The target is an MmcQ/YjbR family DNA-binding protein from an unclassified Phenylobacterium.

Target sequence: MTEAEFRALCLSFPDAVEGFNMGSTYFKANGKDLARLLGGGRAYFTGVPVEEVEMLVEAEPGTYWADNHYKNARCVVAQLEPLSAEVARGFLERRFRQVAKKAVLKAWEG

Starting nanobody, numbered sequentially along the chain: DVQLQESGGGLVQAGGSLRLSCAASGSISRFDSMGWWRQAPGKEREFVARIFISGASKLADSVKGRFTISIDSAENTLALQMNRLKPEDTAVYYCFARSEDDYWGQGTQVTVSS

Here is the predicted structure of the unmutated complex.
């Protein structure tokens, strides 16, 4: 998927906001990180189980890698180009469920 | 109020196939992982397969190459395709999901006749 498609997908979630910090675009929901757009066609996903990060990097090292820059073992960086919208949505929906207020989540699941 | 419901178990001859399904009452995207465990009479419950929402998966060595685990996000279901079944695969198969809490289905019997 493209950076523009990824941006639109992030902003499709309830209360999602876009910001810019230190050379990257970030998306937040309920004041917490939802995802980031890192430039160079890369996305940052958080709230990812450590075992899943390890498995993704091992299975698809051309698409996924762990990035020590963020000091967060529960994150994975991905190339957007080979990434399907379905897989990206899965990462984002799980993170949104982790951060959204219960009332927002119930309305969204509705 | 999460409920897991297995289906697809039954009796099959050795070498045959079965497809197990697990339906969740809430969205499966809420779980860190889902999977299958099994328990034969008089034995401990053992790991069979695990999958994450990304599609990343792991199978027990005893079932690699014969079983495939998958998630269908559109159907909100977890599946286990079991091929080249052996009598030693006979067990009650449990759907499992993990988030902050662990959730188990009631189990479905798989019996493989020789």
């Amino acid at each position: 998927m493209t950076e523009a498609e990824f941006r639109a997908l992030c902003l499709s979630f309830p209360d999602a906001v876009e910001g810019f910090n230190m050379g990257s675009t970030y998306f937040k929901a309920n004041g917490k990180d939802l995802a980031r757009l890192l430039g160079g066609g890369r996305a940052y996903f958080t709230g990812v189980p450590v075992e899943e990060v390890e498995m993704l990097v091992e299975a698809e090292p051309g698409t996924y890698w762990a990035d020590n820059h963020y000091k967060n073992a529960r994150c994975v960086v991905a190339q957007l180009e080979p990434l399907s919208a379905e897989v990206a949505r899965g990462f984002l929906e799980r993170r949104f469920r982790q951060v959204a207020k219960k009332a927002v989540l119930k309305a969204w699941e509705g | 109020d999460v409920q897991l419901q297995e289906s697809g178990g039954g009796l099959v001859q050795a070498g045959g196939s079965l497809r197990l399904s697990c339906a969740a009452s809430g969205s499966i995207s809420r779980f860190d992982s889902m999977g299958w465990w099994r328990q034969a009479p008089g034995k401990e419950r053992e790991f069979v397969a695990r999958i994450f929402i990304s599609g990343a998966s792991k199978l027990a060595d005893s079932v690699k190459g014969r079983f495939t685990i998958s998630i269908d996000s559109a159907e909100n279901t977890l599946a286990l395709q079991m091929n080249r079944l052996k009598p030693e695969d006979t067990a009650v198969y449990y759907c499992f999901a993990r988030s902050e809490d662990d959730y188990w289905g009631q189990g479905t019997q798989v019996t493989v006749s020789s």

Every structure and binding outcome here is a computational prediction, not a measurement.

The first variant swaps S54T in the binder's CDR2, where the serine hydrogen bonds to target E52 and rests against L56 and F91. Applied to the starting design, our initial reference, it yields a much looser predicted binder. The model cannot place the complex reliably. Threonine keeps the hydroxyl, so the likely trouble is its extra methyl in a snug spot.

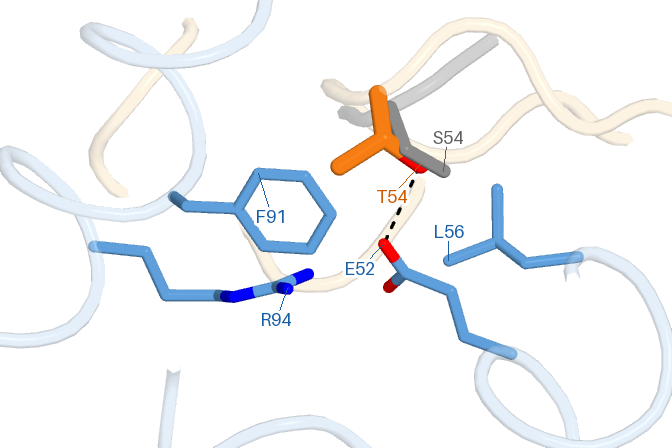
S54T beside target E52, L56, F91 and R94, with the old side chain gray, the new one orange and target residues blue. Only one of the repeated predictions is pictured each time, with dashes for its possible hydrogen bonds; the text follows the consensus of the predictions, so the two can differ.

S29Y, in CDR1, replaces a serine that hydrogen bonds to target R97. Predicted affinity after the swap: improved. The tyrosine lies against target G90 and E93, and binder S73 gains a hydrogen bond to target E86, although binder S27 loses its bond to R97. Glycine leaves an open patch on a helix, and a flat ring probably covers it well. This variant becomes the reference.

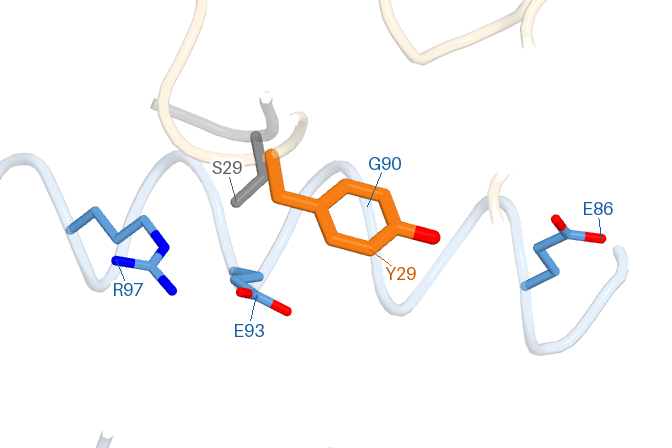
S29Y with target E86, G90, E93 and R97.

R50H and S57V come together in CDR2. Binder R50 forms a salt bridge with target E51, while S57 only grazes target M55. For this variant, predicted affinity falls sharply, and no dependable binding mode emerges. Histidine is shorter than arginine and mostly neutral, so it may not reach E51, but the valine could also be responsible.

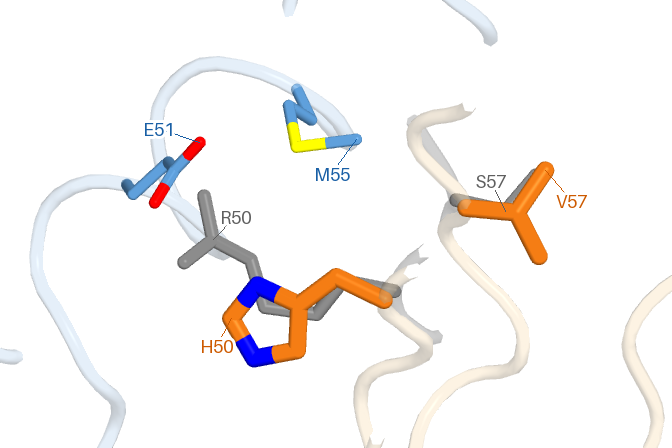
R50H and S57V with target E51 and M55.

Pairing Y29K with R50H changes both the ring on target G90 and E93 and the arginine bridging to target E51. The pair yields a far looser predicted binder, with no trustworthy placement. R50H has now appeared in two poor variants, which makes it a suspect, though losing the ring might be enough alone.

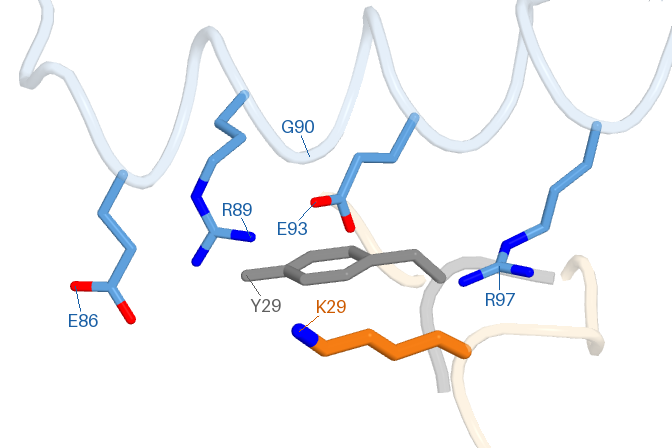
Y29K with target E86, R89, G90, E93 and R97.

Y29H and S57L alter that same ring and the serine at the edge of target M55. Predicted affinity after these swaps: greatly reduced. The model does not settle on a complex. A smaller, more polar ring may cover G90 less well, or leucine may be too bulky at binder position 57.

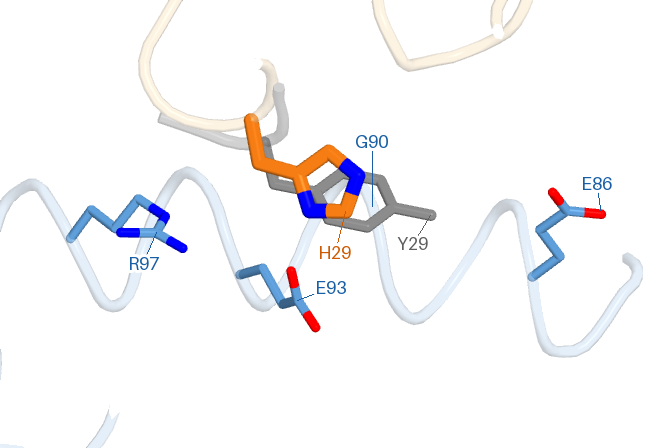
Y29H with target E86, G90, E93 and R97.

F31V shrinks a CDR1 phenylalanine that only brushes target R94. For this variant, predicted affinity drops steeply, and the docking becomes uncertain. So faint a contact doesn't explain the loss. The ring may instead support the shape of the binder's own loop.

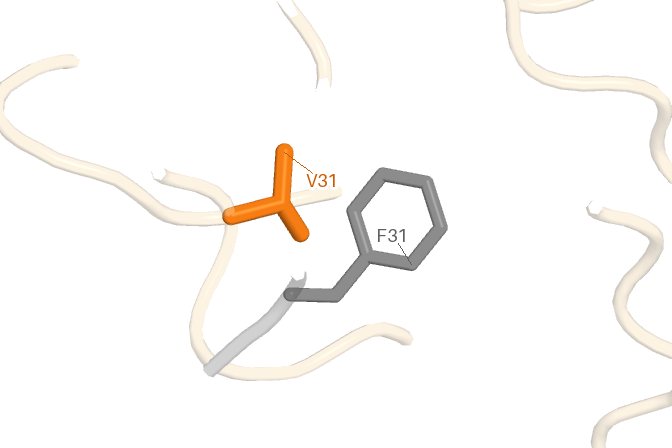
F31V, with no target residue near enough to be drawn.

S27N changes a CDR1 serine that, in the current reference, hydrogen bonds to target E93. It yields a much weaker predicted binder with no reliable position on the target. Asparagine can hydrogen bond too, so its greater size or different geometry may be the problem.

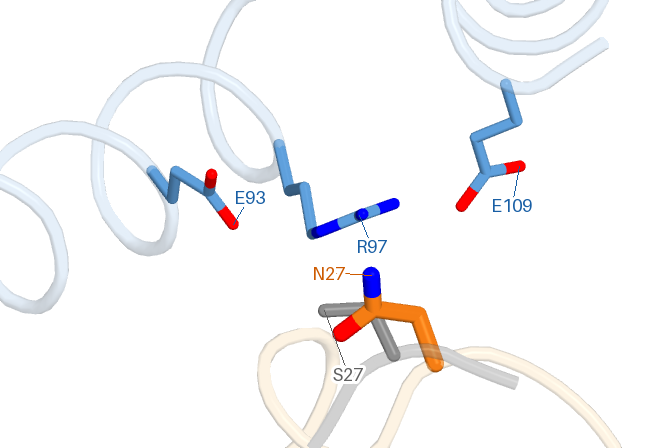
S27N with target E93, R97 and E109.

A56V enlarges a CDR2 alanine that sits against target M55 and L56. Predicted affinity after the swap: improved. Valine touches the same residues, while binder S54 loses some packing against target E52. The extra methyl groups probably fill this hydrophobic patch more fully. A56V joins S29Y in the reference.

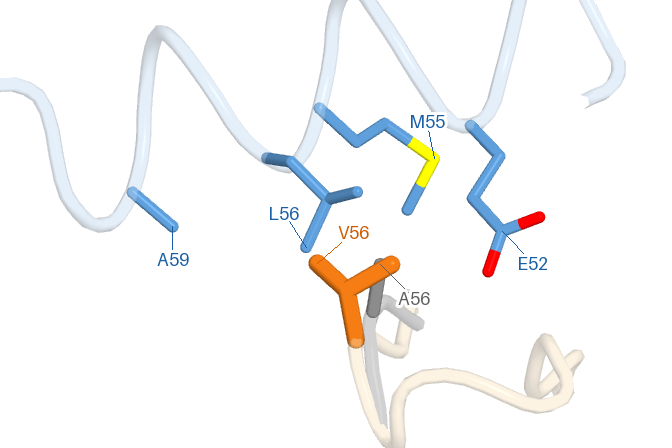
A56V with target E52, M55, L56 and A59.

E100S removes a negative charge from CDR3, at a position with no lasting target contact. For this variant, predicted affinity stays about level. The serine makes no steady contact either, which fits a position outside the interface. The reference keeps E100.

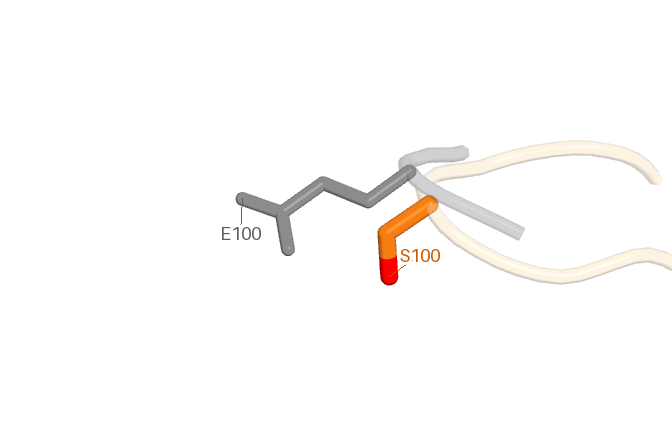
E100S, with no target residue within drawing range.

Y29R puts a long, positive side chain in place of the ring on target G90 and E93. It yields a looser predicted binder. The arginine forms a salt bridge with E93, and binder D32 trades a backbone hydrogen bond to target R94 for a salt bridge. Meanwhile, binder F52 loses contact with target P49, and binder S73 loses its bond to target E86. The new charge pairs apparently don't repay the lost packing, perhaps because exposed charges are already well satisfied by water.

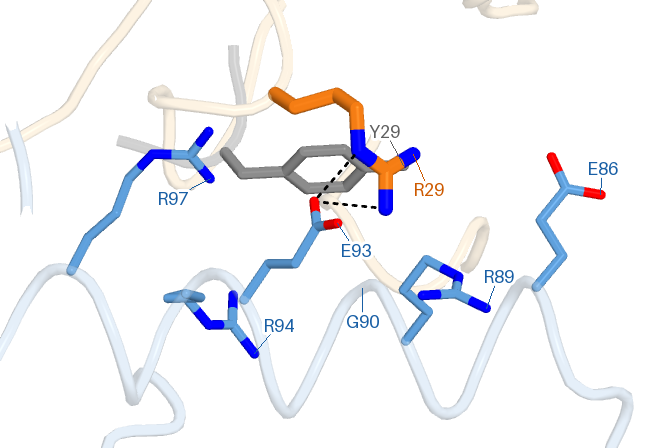
Y29R with target E86, R89, G90, E93, R94 and R97.

Y29L and F31M replace two CDR1 aromatics, one lying on target G90 and E93 and the other just reaching target R94. Predicted affinity after these swaps: greatly reduced. Leucine only skims target E93 and R97, and methionine finds no steady partner. Binder R30 gains a salt bridge to target E109 but comes close to the like-charged R97, while binder D32 and S73 lose their hydrogen bonds to target R94 and E86. The loop seems to sit differently, and either swap could be the cause.

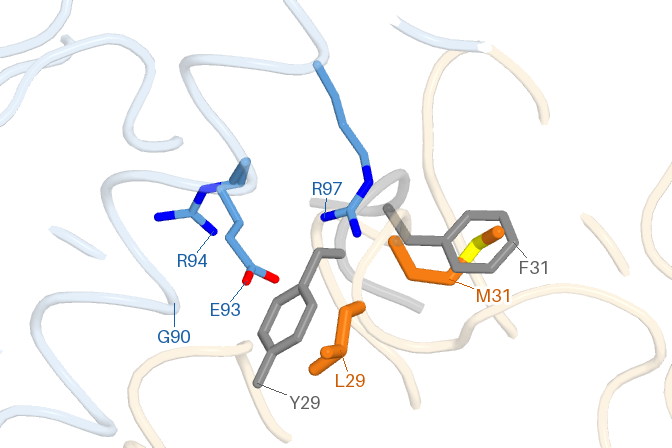
Y29L and F31M with target G90, E93, R94 and R97.

V56P changes the valine on target M55 and L56. For this variant, predicted affinity falls sharply. Proline still touches both, but binder S54 loses its backbone hydrogen bond to target E52, and binder I53 comes away from target G90. Proline restricts the backbone and lacks an amide hydrogen, so it probably distorts the CDR2 turn.

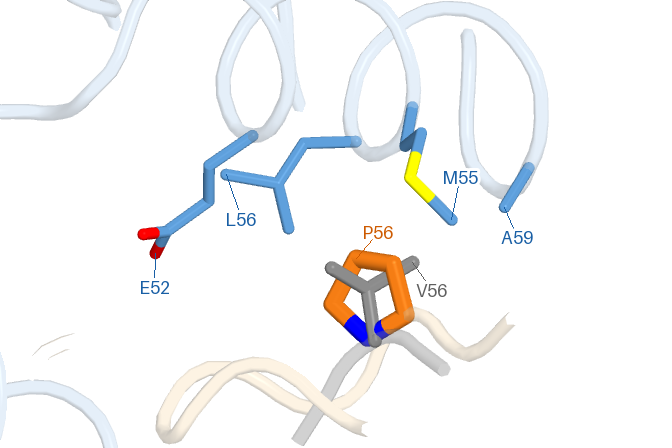
V56P with target E52, M55, L56 and A59.

S57M lengthens the CDR2 serine that grazes target M55. It yields a weaker predicted binder. Methionine makes no more than the same glancing contact, so the contacts don't account for the loss. Still, it suggests that hydrophobic bulk here may have contributed to the results with S57V and S57L.

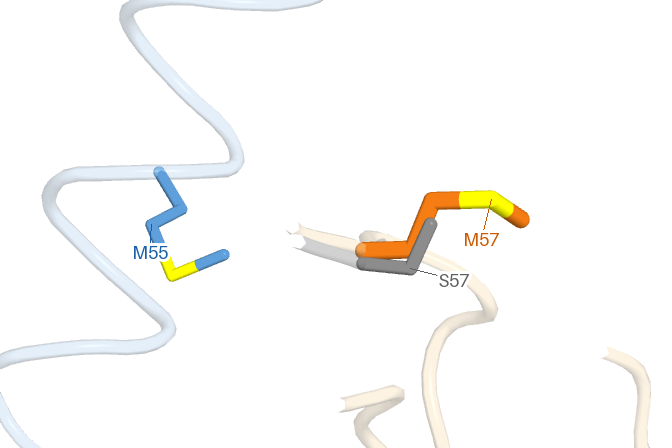
S57M with target M55.

F52K replaces the CDR2 ring nestled among target P49, E51, E52 and M55. Predicted affinity after the swap: greatly reduced. No convincing complex forms in the model. The nearby glutamates might seem to invite a lysine, but the site probably wants a broad nonpolar face against the proline, the methionine and the glutamates' carbon chains.

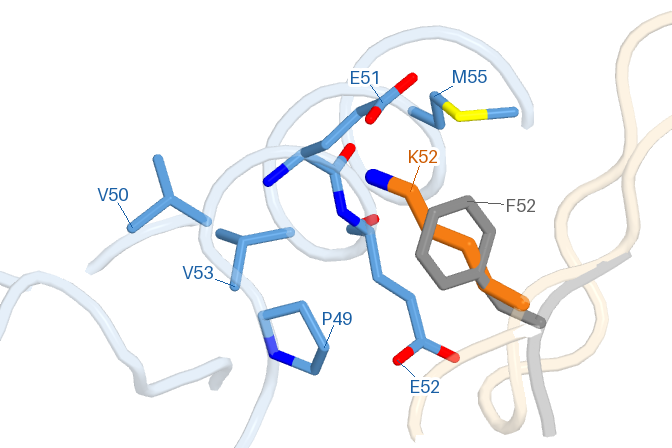
F52K laid onto the earlier design's pose, with target P49, E51, E52 and M55.

S27A comes with F52S. Binder S27 now only lightly touches target E93, R97 and E109, while F52 has its broad contact with target P49, E51, E52 and M55. For this variant, predicted affinity drops steeply, and the binder's placement is unclear. Given F52K, losing the ring is the likelier cause, although S27A isn't tested alone.

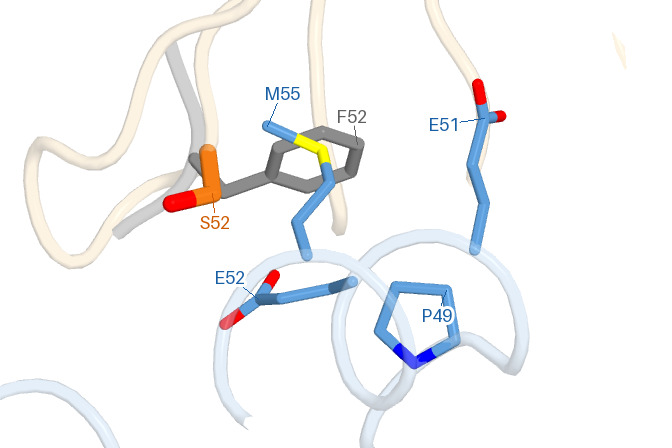
F52S with target P49, E51, E52 and M55.

R30S and I53V shorten a CDR1 arginine that brushes target R97 and a CDR2 isoleucine resting on target G90 and R94. Together they yield a tighter predicted binder. Both new residues keep those contacts, binder S27 now packs against R97, and binder S73 loses its bond to target E86. Removing a positive charge near R97 may ease repulsion, and valine may fit more neatly against the helix, but their contributions can't be separated. Both enter the reference.

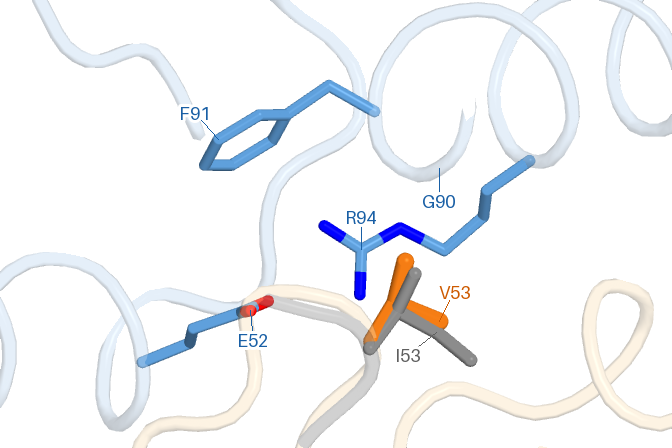
I53V with target E52, G90, F91 and R94.

S27R replaces a serine that now hydrogen bonds to target R97 and lies against it. Predicted affinity after the swap: reduced. The arginine forms a salt bridge with target E93 and still touches R97, but that puts two positive charges side by side. Repulsion and the lost hydrogen bond probably outweigh the gain, and as with S27N, a larger residue does worse than serine.

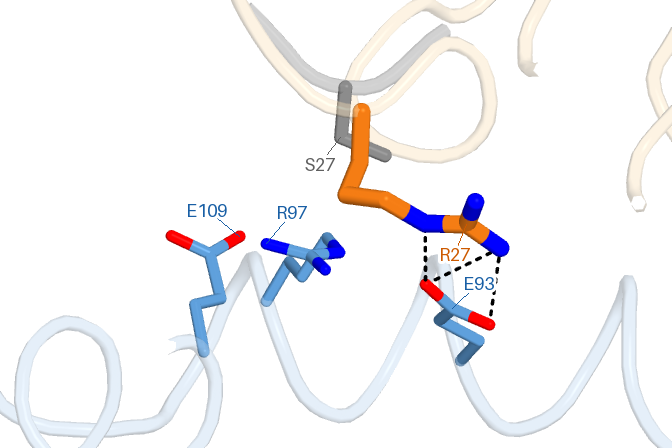
S27R with target E93, R97 and E109.

R50Y changes the arginine that forms the salt bridge with target E51. For this variant, predicted affinity stays about level. Tyrosine hydrogen bonds to E51 and packs against both it and target M55, which apparently compensates. A positive charge therefore seems optional here, provided the side chain can still engage E51. The reference keeps R50.

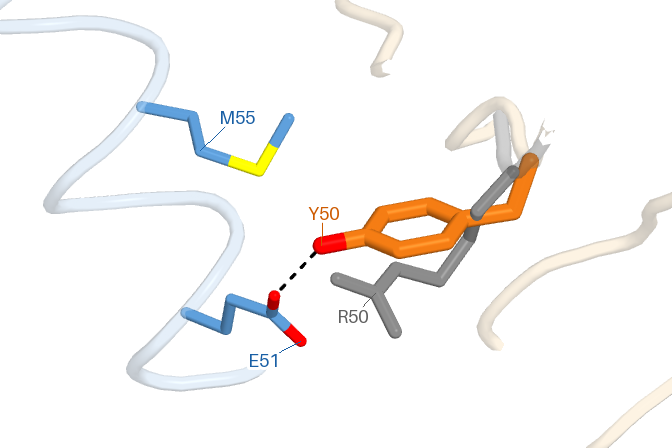
R50Y with target E51 and M55.

Y29S and V56A restore the starting residues in place of the ring on target G90 and E93 and the valine on target M55 and L56. They yield a much looser predicted binder. Serine regains its hydrogen bond to target R97, and alanine still touches M55 and L56, but both offer less surface for packing. That agrees with the gains each forward swap made separately.

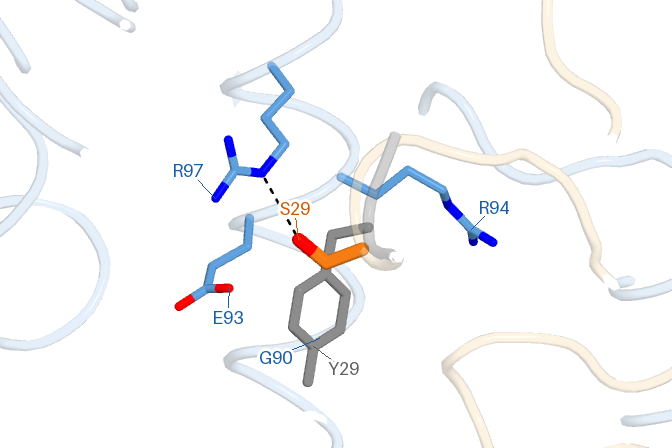
Y29S with target G90, E93, R94 and R97.

The best design overall carries S29Y, R30S, I53V and A56V. It is predicted to bind far better than the starting nanobody, with a confidently modelled interface.

Final sequence: DVQLQESGGGLVQAGGSLRLSCAASGSIYSFDSMGWWRQAPGKEREFVARIFVSGVSKLADSVKGRFTISIDSAENTLALQMNRLKPEDTAVYYCFARSEDDYWGQGTQVTVSS

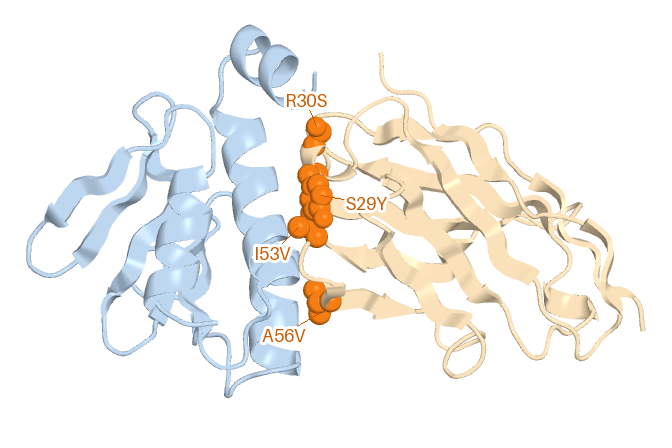
The final complex, with the target pale blue, the binder pale orange and the side chains that differ from the start as orange spheres.

Against this target, the predictions favor close packing by CDR1 and CDR2. In CDR2, that means the F52 ring among target P49, E51, E52 and M55, a compact hydrophobe at 53 against target G90 and R94, and valine at 56 on target M55 and L56. They also favor serine at 54 to hydrogen bond with target E52, and arginine or tyrosine at 50 to engage target E51.

In CDR1, they favor tyrosine at 29 over target G90 and E93, a small serine at 27 beside target R97, and keeping F31 despite its slight contact. Serine at 30 is favored only as tested, together with V53. Binder D32, never swapped, ends up against target P49 with a salt bridge to target R74.

The predictions argue against branching at binder position 54, proline at 56, hydrophobic bulk at 57 and losing the ring at 29, 31 or 52. They also discourage adding positive residues just because glutamates are nearby: the arginines at 27 and 29 each make a salt bridge to target E93 and still lower predicted affinity.